# Designing a minibinder for a heme NO binding protein

The target is the heme NO binding protein of Raineya orbicola, or possibly one domain of it.

Target sequence: MHGTIHYCLEETIIHKYGREKWQECLKAFNLPPNHSFITQIKEDIDEALTIDFIFKSAEILGISLQQLFDDFGIYWCTEYAPKLYSAFYKGANTTKDMVLKLTKIHEMFGKIRETAQPPRFEYKELAPNKYEVEYISQRKLFDLYISLVKGLDVYFNNQIHIEKISENKAIMTFSHY

Starting binder: MTEKQREALRLLREVIEEAEELGNDELVFAARATQEAIRDYYTDDELEEQIEFLQEFLDRLRRAR

Structure prediction before any mutation:
């Protein structure tokens, strides 16, 4: 997962803001103007460096951090994942279906890598269409998770409502049309 | 099996090979799972979009090496 964040960020910025803006982001991070993160789709990328790069990119683009996260979530969920992670999209009919699969996907990668990684989030069912989620990791990764859920809803168009109630908790209400 | 299904499966095999050389087990897993889905669940329009994405993805990956 983490290894693809930089590539998807690169594509998000190029597609929405242009290559000139992308080159400004690279320069601000002391990278050459032709650098591409596609070869850094490794899991050993430092999360702190990833977060710092995202912050600097948002500053260069003149947008909020949340806007950049939302732009990334849309690209990931509507362009990248449907093409390379399409197995998880097939058999899912709603945003809720995909949100509830995220823990299972993370567990599967933990087994393949022979590491015991705990789930990054826990769900509490408040009603059949209403869930409380708690993210058990860094606060800024939770904002990215929320943007990914928003991106999933762009794909499925289920008009999800998300109320963030703390830095690590939100209530998600799924529409039933 | 249609010609577009065969082309998508071939491109995914190439993605798997590049991902293995990079040591990216996540991408290997995703591409293999996508190969299984292609056999059962894709329309010709979906396959065309996927083929175009995969061709560009591989071109970018190979140029960056």

All structures here are modelled, and every effect on binding is predicted from those models, not measured.

## 1. Alanine 33 to leucine

Problem: Ala33, in the binder's helix 2, grazes target Ala87. Is predicted binding worse or better with leucine?

Solution: Worse, so the starting design remains the baseline. The variant cannot be placed reliably on the target, perhaps because leucine needs more room.

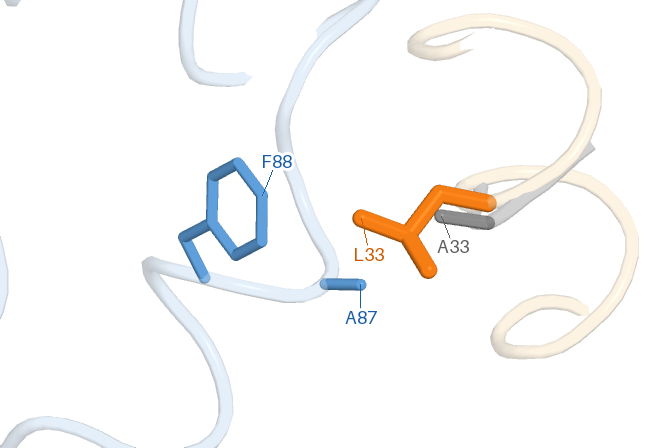
Alanine 33 to leucine near target Ala87 and Phe88, with the old side chain gray, the new one orange and target residues blue. Throughout, dashed lines are the polar contacts of just the one model drawn; only those that persist from model to model count as bonds in the text.

## 2. Alanine 31 to glutamate, phenylalanine 53 to leucine

Problem: Binder Ala31 brushes target Leu84, while Phe53, in helix 3, rests against target Tyr80, Lys83 and Leu84. Is this variant worth pursuing?

Solution: No, it is predicted to bind worse. No convincing bound arrangement emerges, and neither change can be blamed alone.

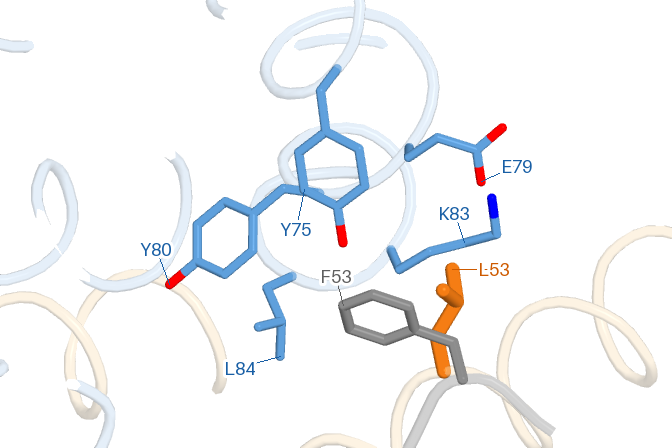
Phenylalanine 53 to leucine, overlaid on the baseline pose near target Tyr80, Lys83 and Leu84.

## 3. Glutamate 49 to tryptophan, arginine 60 to tyrosine

Problem: In binder helix 3, Glu49 just reaches target Lys83, and Arg60 forms salt bridges with target Glu10 and Glu11, near like-charged Arg19. In which direction do these changes push predicted binding?

Solution: Downward, with no dependable placement. Losing the salt bridges may contribute, but the two effects cannot be separated.

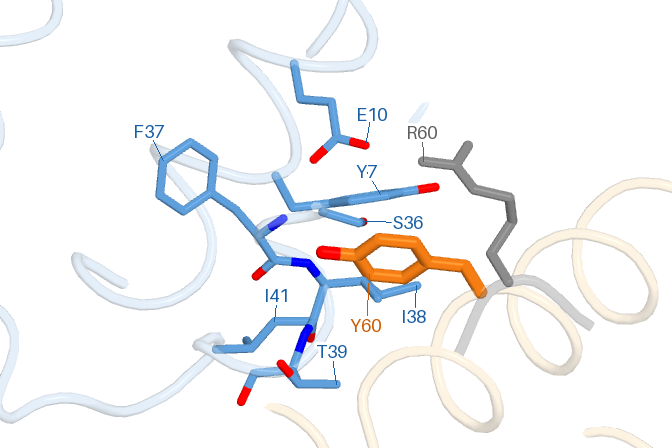
Arginine 60 to tyrosine, overlaid on the baseline pose near target Tyr7, Glu10 and Ile38.

## 4. Phenylalanine 53 to aspartate

Problem: Binder Phe53 lies against target Tyr80, Lys83 and Leu84. Does aspartate raise, lower or preserve predicted binding?

Solution: It lowers it, leaving the binder's position uncertain. A short, charged side chain probably suits this largely nonpolar surface poorly.

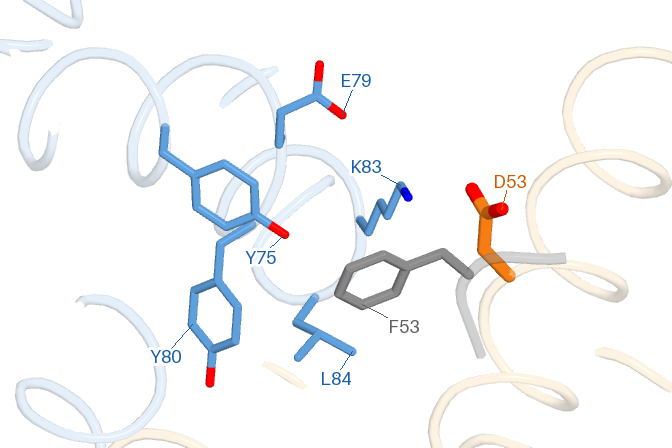
Phenylalanine 53 to aspartate beside target Glu79, Tyr80, Lys83 and Leu84.

## 5. Phenylalanine 29 to isoleucine

Problem: Phe29, in binder helix 2, nestles against target Phe88, Met108 and Phe109. Is predicted binding worse or better with isoleucine?

Solution: Neither; it is about the same, and the baseline stands. Ile29 makes no lasting target contact, so the contacts do not explain this tolerance.

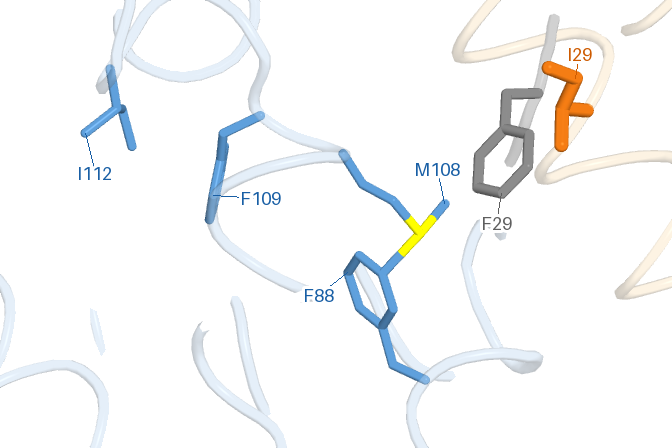
Phenylalanine 29 to isoleucine near target Phe88, Met108 and Phe109.

## 6. Tyrosine 42 to arginine

Problem: Tyr42, in a binder loop, hydrogen-bonds to target Ser86 and leans on target Lys90. Is the arginine variant worth pursuing?

Solution: Not for predicted binding, which hardly moves, so tyrosine stays. Arg42 bonds to target Ser86 and the Pro82 backbone, while target Lys90 switches its salt bridge from binder Glu46 to Asp40. Gains and losses may cancel.

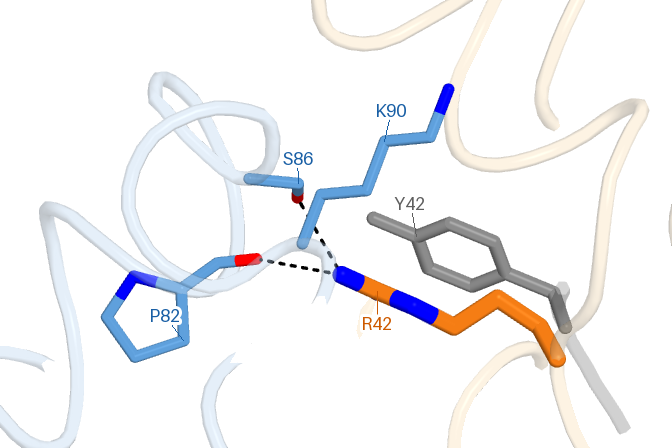
Tyrosine 42 to arginine with target Pro82, Ser86 and Lys90.

## 7. Glutamate 26 to serine

Problem: Glu26, in binder helix 2, touches target Phe109 and sits near target Glu43. In which direction does serine push predicted binding?

Solution: Upward, making this the new baseline. Ser26 lightly contacts target His2, Glu43, Tyr85 and Phe109, and binder Asp25 gains a salt bridge with target Arg113. Removing repulsion between the two glutamates probably helps.

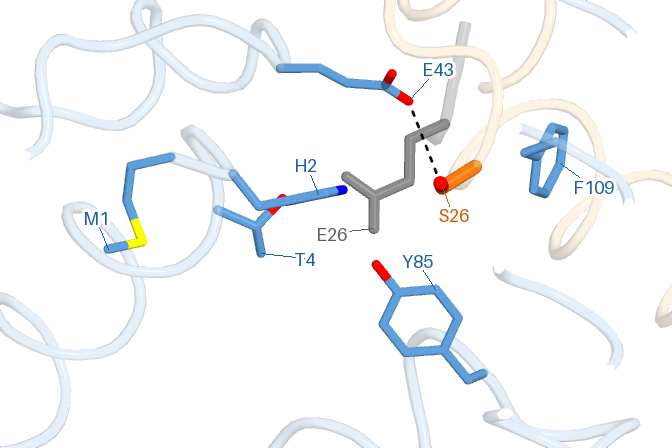
Glutamate 26 to serine among target His2, Glu43, Tyr85 and Phe109.

## 8. Phenylalanine 29 to tyrosine

Problem: Binder Phe29 now meets target Phe88, Ile105, Met108 and Phe109. Does tyrosine raise, lower or preserve predicted binding?

Solution: It raises it, and Tyr29 joins the baseline. The ring touches the same four nonpolar residues, leaving the benefit of its hydroxyl unexplained.

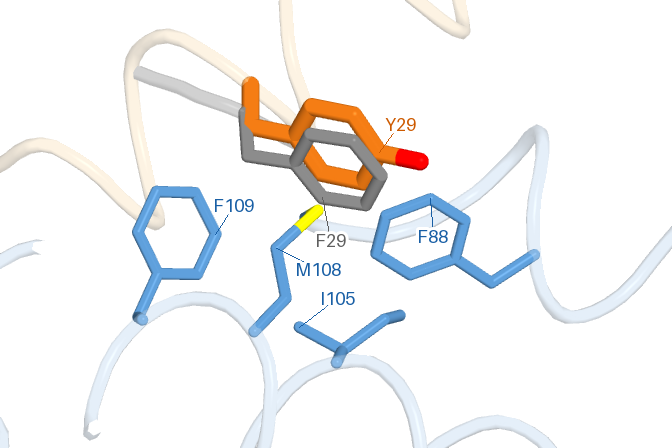
Phenylalanine 29 to tyrosine with target Phe88, Ile105, Met108 and Phe109.

## 9. Phenylalanine 53 to glutamate

Problem: Binder Phe53 still covers target Tyr80, Lys83 and Leu84. Is predicted binding worse or better with glutamate?

Solution: Far worse, with no reliable bound position. Although target Lys83 is positive, an acid apparently cannot replace the ring's nonpolar packing.

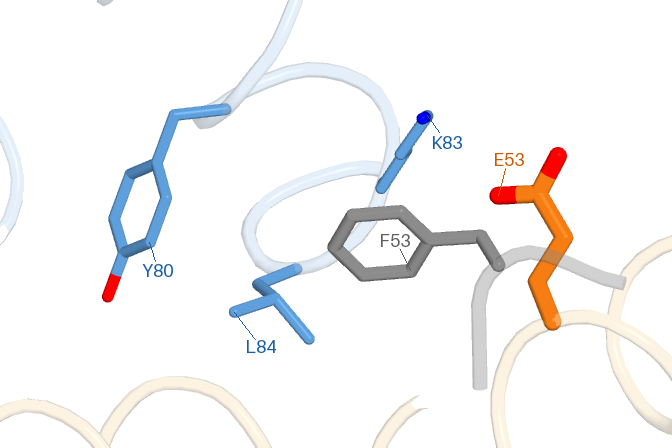
Phenylalanine 53 to glutamate near target Tyr80, Lys83 and Leu84.

## 10. Phenylalanine 53 to tyrosine

Problem: This change adds a hydroxyl to the binder ring that contacts target Tyr80, Lys83 and Leu84. Is the variant worth pursuing?

Solution: No, it is expected to bind worse. Tyr53 retains target Lys83 and Leu84 but loses Tyr80, and binder Arg60 loses its salt bridge with target Glu10. The hydroxyl may be hard to accommodate.

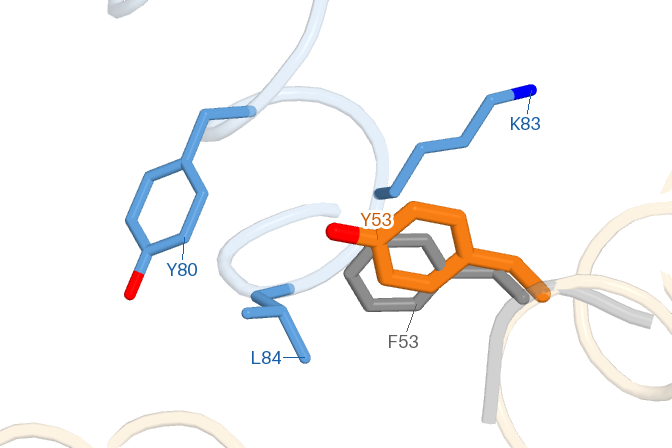
Phenylalanine 53 to tyrosine beside target Tyr80, Lys83 and Leu84.

## 11. Tyrosine 29 to aspartate

Problem: Binder Tyr29 sits against target Phe88, Ile105, Met108 and Phe109. In which direction does aspartate push predicted binding?

Solution: Downward. Asp29 holds no consistent contact, and some packing elsewhere disappears. Isoleucine loses contact without a penalty in variant 5, so the likelier trouble is a charge facing this hydrophobic patch.

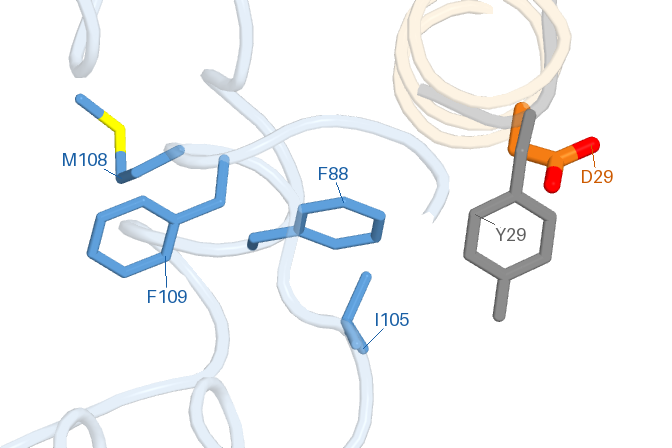
Tyrosine 29 to aspartate near target Phe88, Ile105, Met108 and Phe109.

## 12. Tyrosine 29 to leucine, arginine 65 to glutamine

Problem: Binder Tyr29 occupies that same patch, while the terminal Arg65 grazes target Thr39. Do these changes raise, lower or preserve predicted binding?

Solution: They raise it, and both enter the baseline. Leu29 fits against target Tyr85, Phe88, Met108, Phe109 and Ile112, whereas Gln65 only brushes target Thr39. Binder Asn24 and Ser26 gain hydrogen bonds to the target's Ile38 backbone and Thr4, respectively. Leucine's shape may seat this region better, though neither change is tested alone.

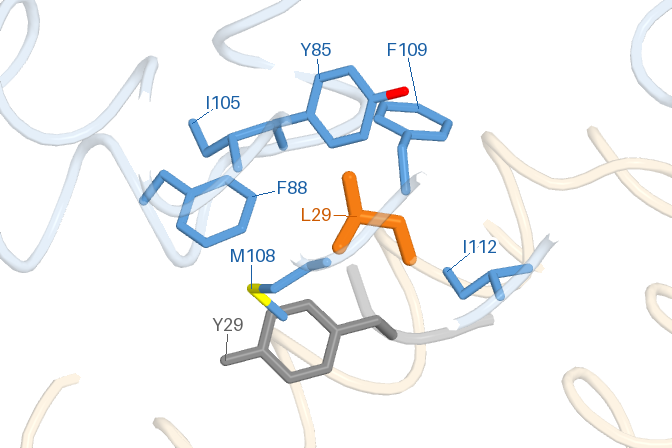
Tyrosine 29 to leucine among target Tyr85, Phe88, Met108, Phe109 and Ile112.

## 13. Alanine 30 to glycine

Problem: Ala30, in binder helix 2, tucks against target Leu84 and Tyr85. Is predicted binding worse or better with glycine?

Solution: Far worse. Gly30 scarcely reaches either residue, the binder shifts, and its new Asn24 and Ser26 hydrogen bonds vanish despite gains elsewhere. Removing the methyl group probably loosens both packing and helix.

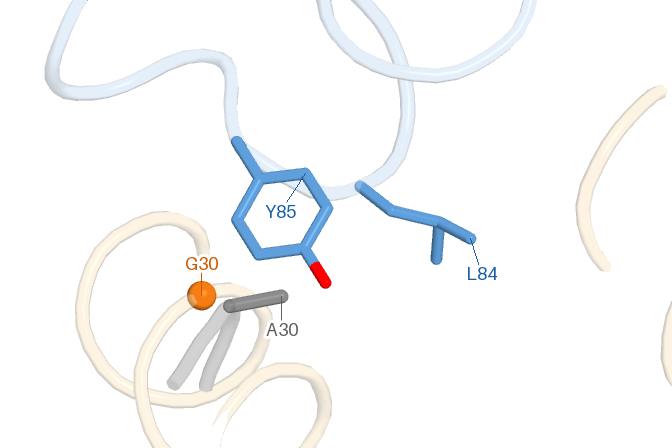
Alanine 30 to glycine beside target Leu84 and Tyr85.

## 14. Phenylalanine 53 to tyrosine

Problem: In the present baseline, binder Phe53 contacts target Lys83 and Leu84. Is tyrosine worth pursuing in this setting?

Solution: No, predicted binding is far worse. Tyr53 keeps both contacts, but binder Asn24 loses its hydrogen bond and Ser26 exchanges target Thr4 for His2. The hydroxyl may disturb how the whole binder sits.

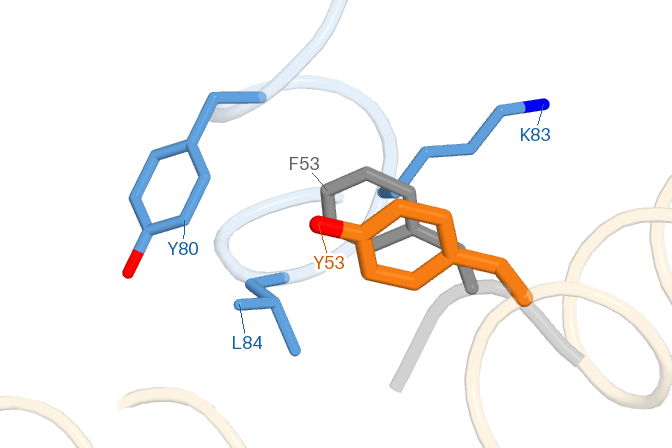
Phenylalanine 53 to tyrosine near target Tyr80, Lys83 and Leu84, with the baseline overlaid on the variant's pose.

## 15. Aspartate 25 to alanine

Problem: Asp25, in binder helix 2, touches target Ile41, Phe109 and Ile112 and forms a salt bridge with target Arg113. In which direction does alanine push predicted binding?

Solution: Nowhere much, so aspartate stays. Ala25 rests against target Phe109 and Arg113, suggesting that the salt bridge is dispensable.

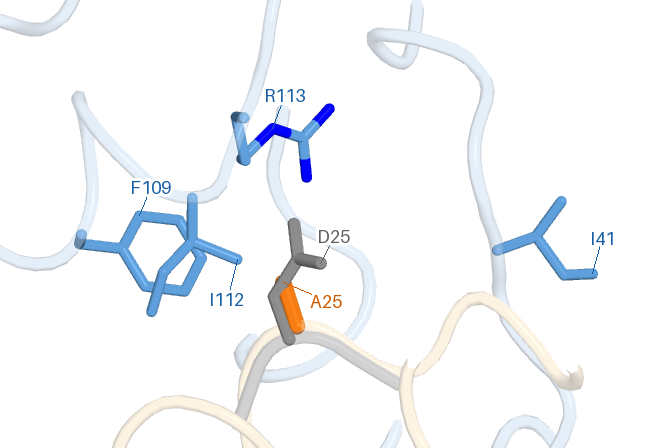
Aspartate 25 to alanine with target Ile41, Phe109, Ile112 and Arg113.

## 16. Arginine 32 to glutamate

Problem: Arg32, in binder helix 2, only skims target Ile112. Does glutamate raise, lower or preserve predicted binding?

Solution: It lowers it sharply. Glu32 has no persistent target contact, and the hydrogen bonds to target Ile38 and Thr4 disappear. The charge reversal may act indirectly, since local contacts do not explain so large a drop.

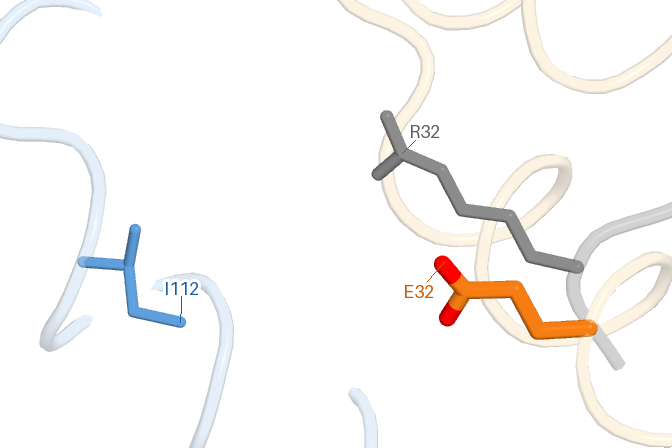
Arginine 32 to glutamate near target Ile112.

## 17. Alanine 33 to phenylalanine, tyrosine 41 to glutamate

Problem: Binder Ala33 now meets target Phe88, and the binder's loop residue Tyr41 lies on target Lys90 and Gly91. Is predicted binding worse or better with both changes?

Solution: Far worse. Phe33 contacts target Phe88 and Met108, Glu41 makes only a backbone hydrogen bond to target Lys90, and the bonds to target Ile38 and Thr4 are lost. Crowding at 33, lost ring packing at 41, or both could be responsible.

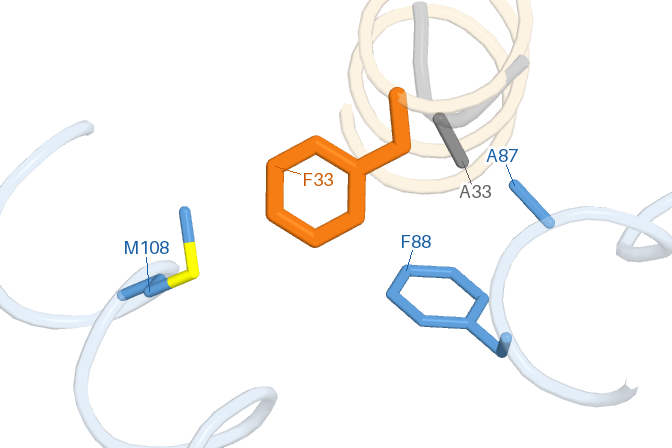
Alanine 33 to phenylalanine beside target Ala87, Phe88 and Met108.

## 18. Arginine 62 to lysine

Problem: Arg62, in binder helix 3, makes no regular contact with the target. Is the lysine variant worth pursuing?

Solution: No, it is predicted to bind far worse. Lys62 also lacks stable contacts, yet the bonds to target Ile38 and Thr4 disappear again. Nothing at this position explains that, which argues for caution in interpreting the similar losses above.

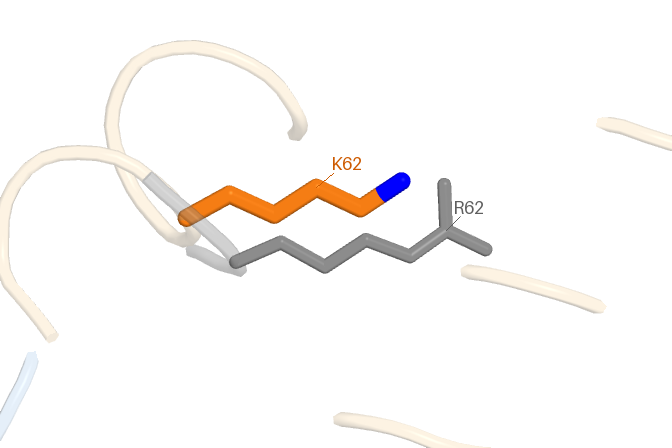
Arginine 62 to lysine, with no target residue near enough to draw.

## What the predictions favor

The best design is variant 12, predicted to bind far better than the start, with a confidently modelled interface. It carries glutamate 26 to serine, phenylalanine 29 to leucine and arginine 65 to glutamine.

Final binder: MTEKQREALRLLREVIEEAEELGNDSLVLAARATQEAIRDYYTDDELEEQIEFLQEFLDRLRRAQ

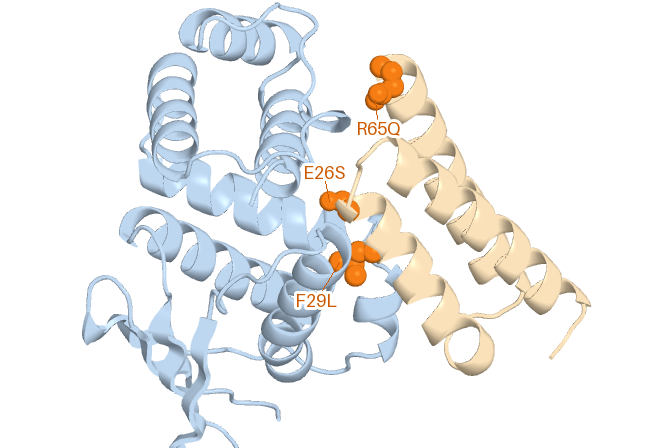
The final complex, with the target pale blue, the binder pale orange and side chains that differ from the start as orange spheres.

The predictions favor two hydrophobic anchors on the binder. Position 29 faces the target patch around Phe88, Met108 and Phe109, where aromatic rings serve and leucine, tested together with Gln65, does best. Position 53, against target Lys83 and Leu84, prefers phenylalanine to every replacement tried. Binder Phe57 and Leu61 extend the packing to target Ile38, though neither is varied.

Small residues are favored along binder helix 2: alanine at 30 and 33, and serine at 26, which hydrogen-bonds to target Thr4 and Tyr85. Further modelled links join binder Asn24 to the target's Ile38 backbone, binder Tyr42 and Gln50 to target Ser86, and binder Glu46 to target Lys90. Alanine at 25 and arginine at 42 appear tolerated, while Arg32 and Arg62 are best retained, for unclear reasons.

The predictions disfavor acids at binder positions 26, 29 and 53, tyrosine at 53, glycine at 30 and, probably, bulk at 33.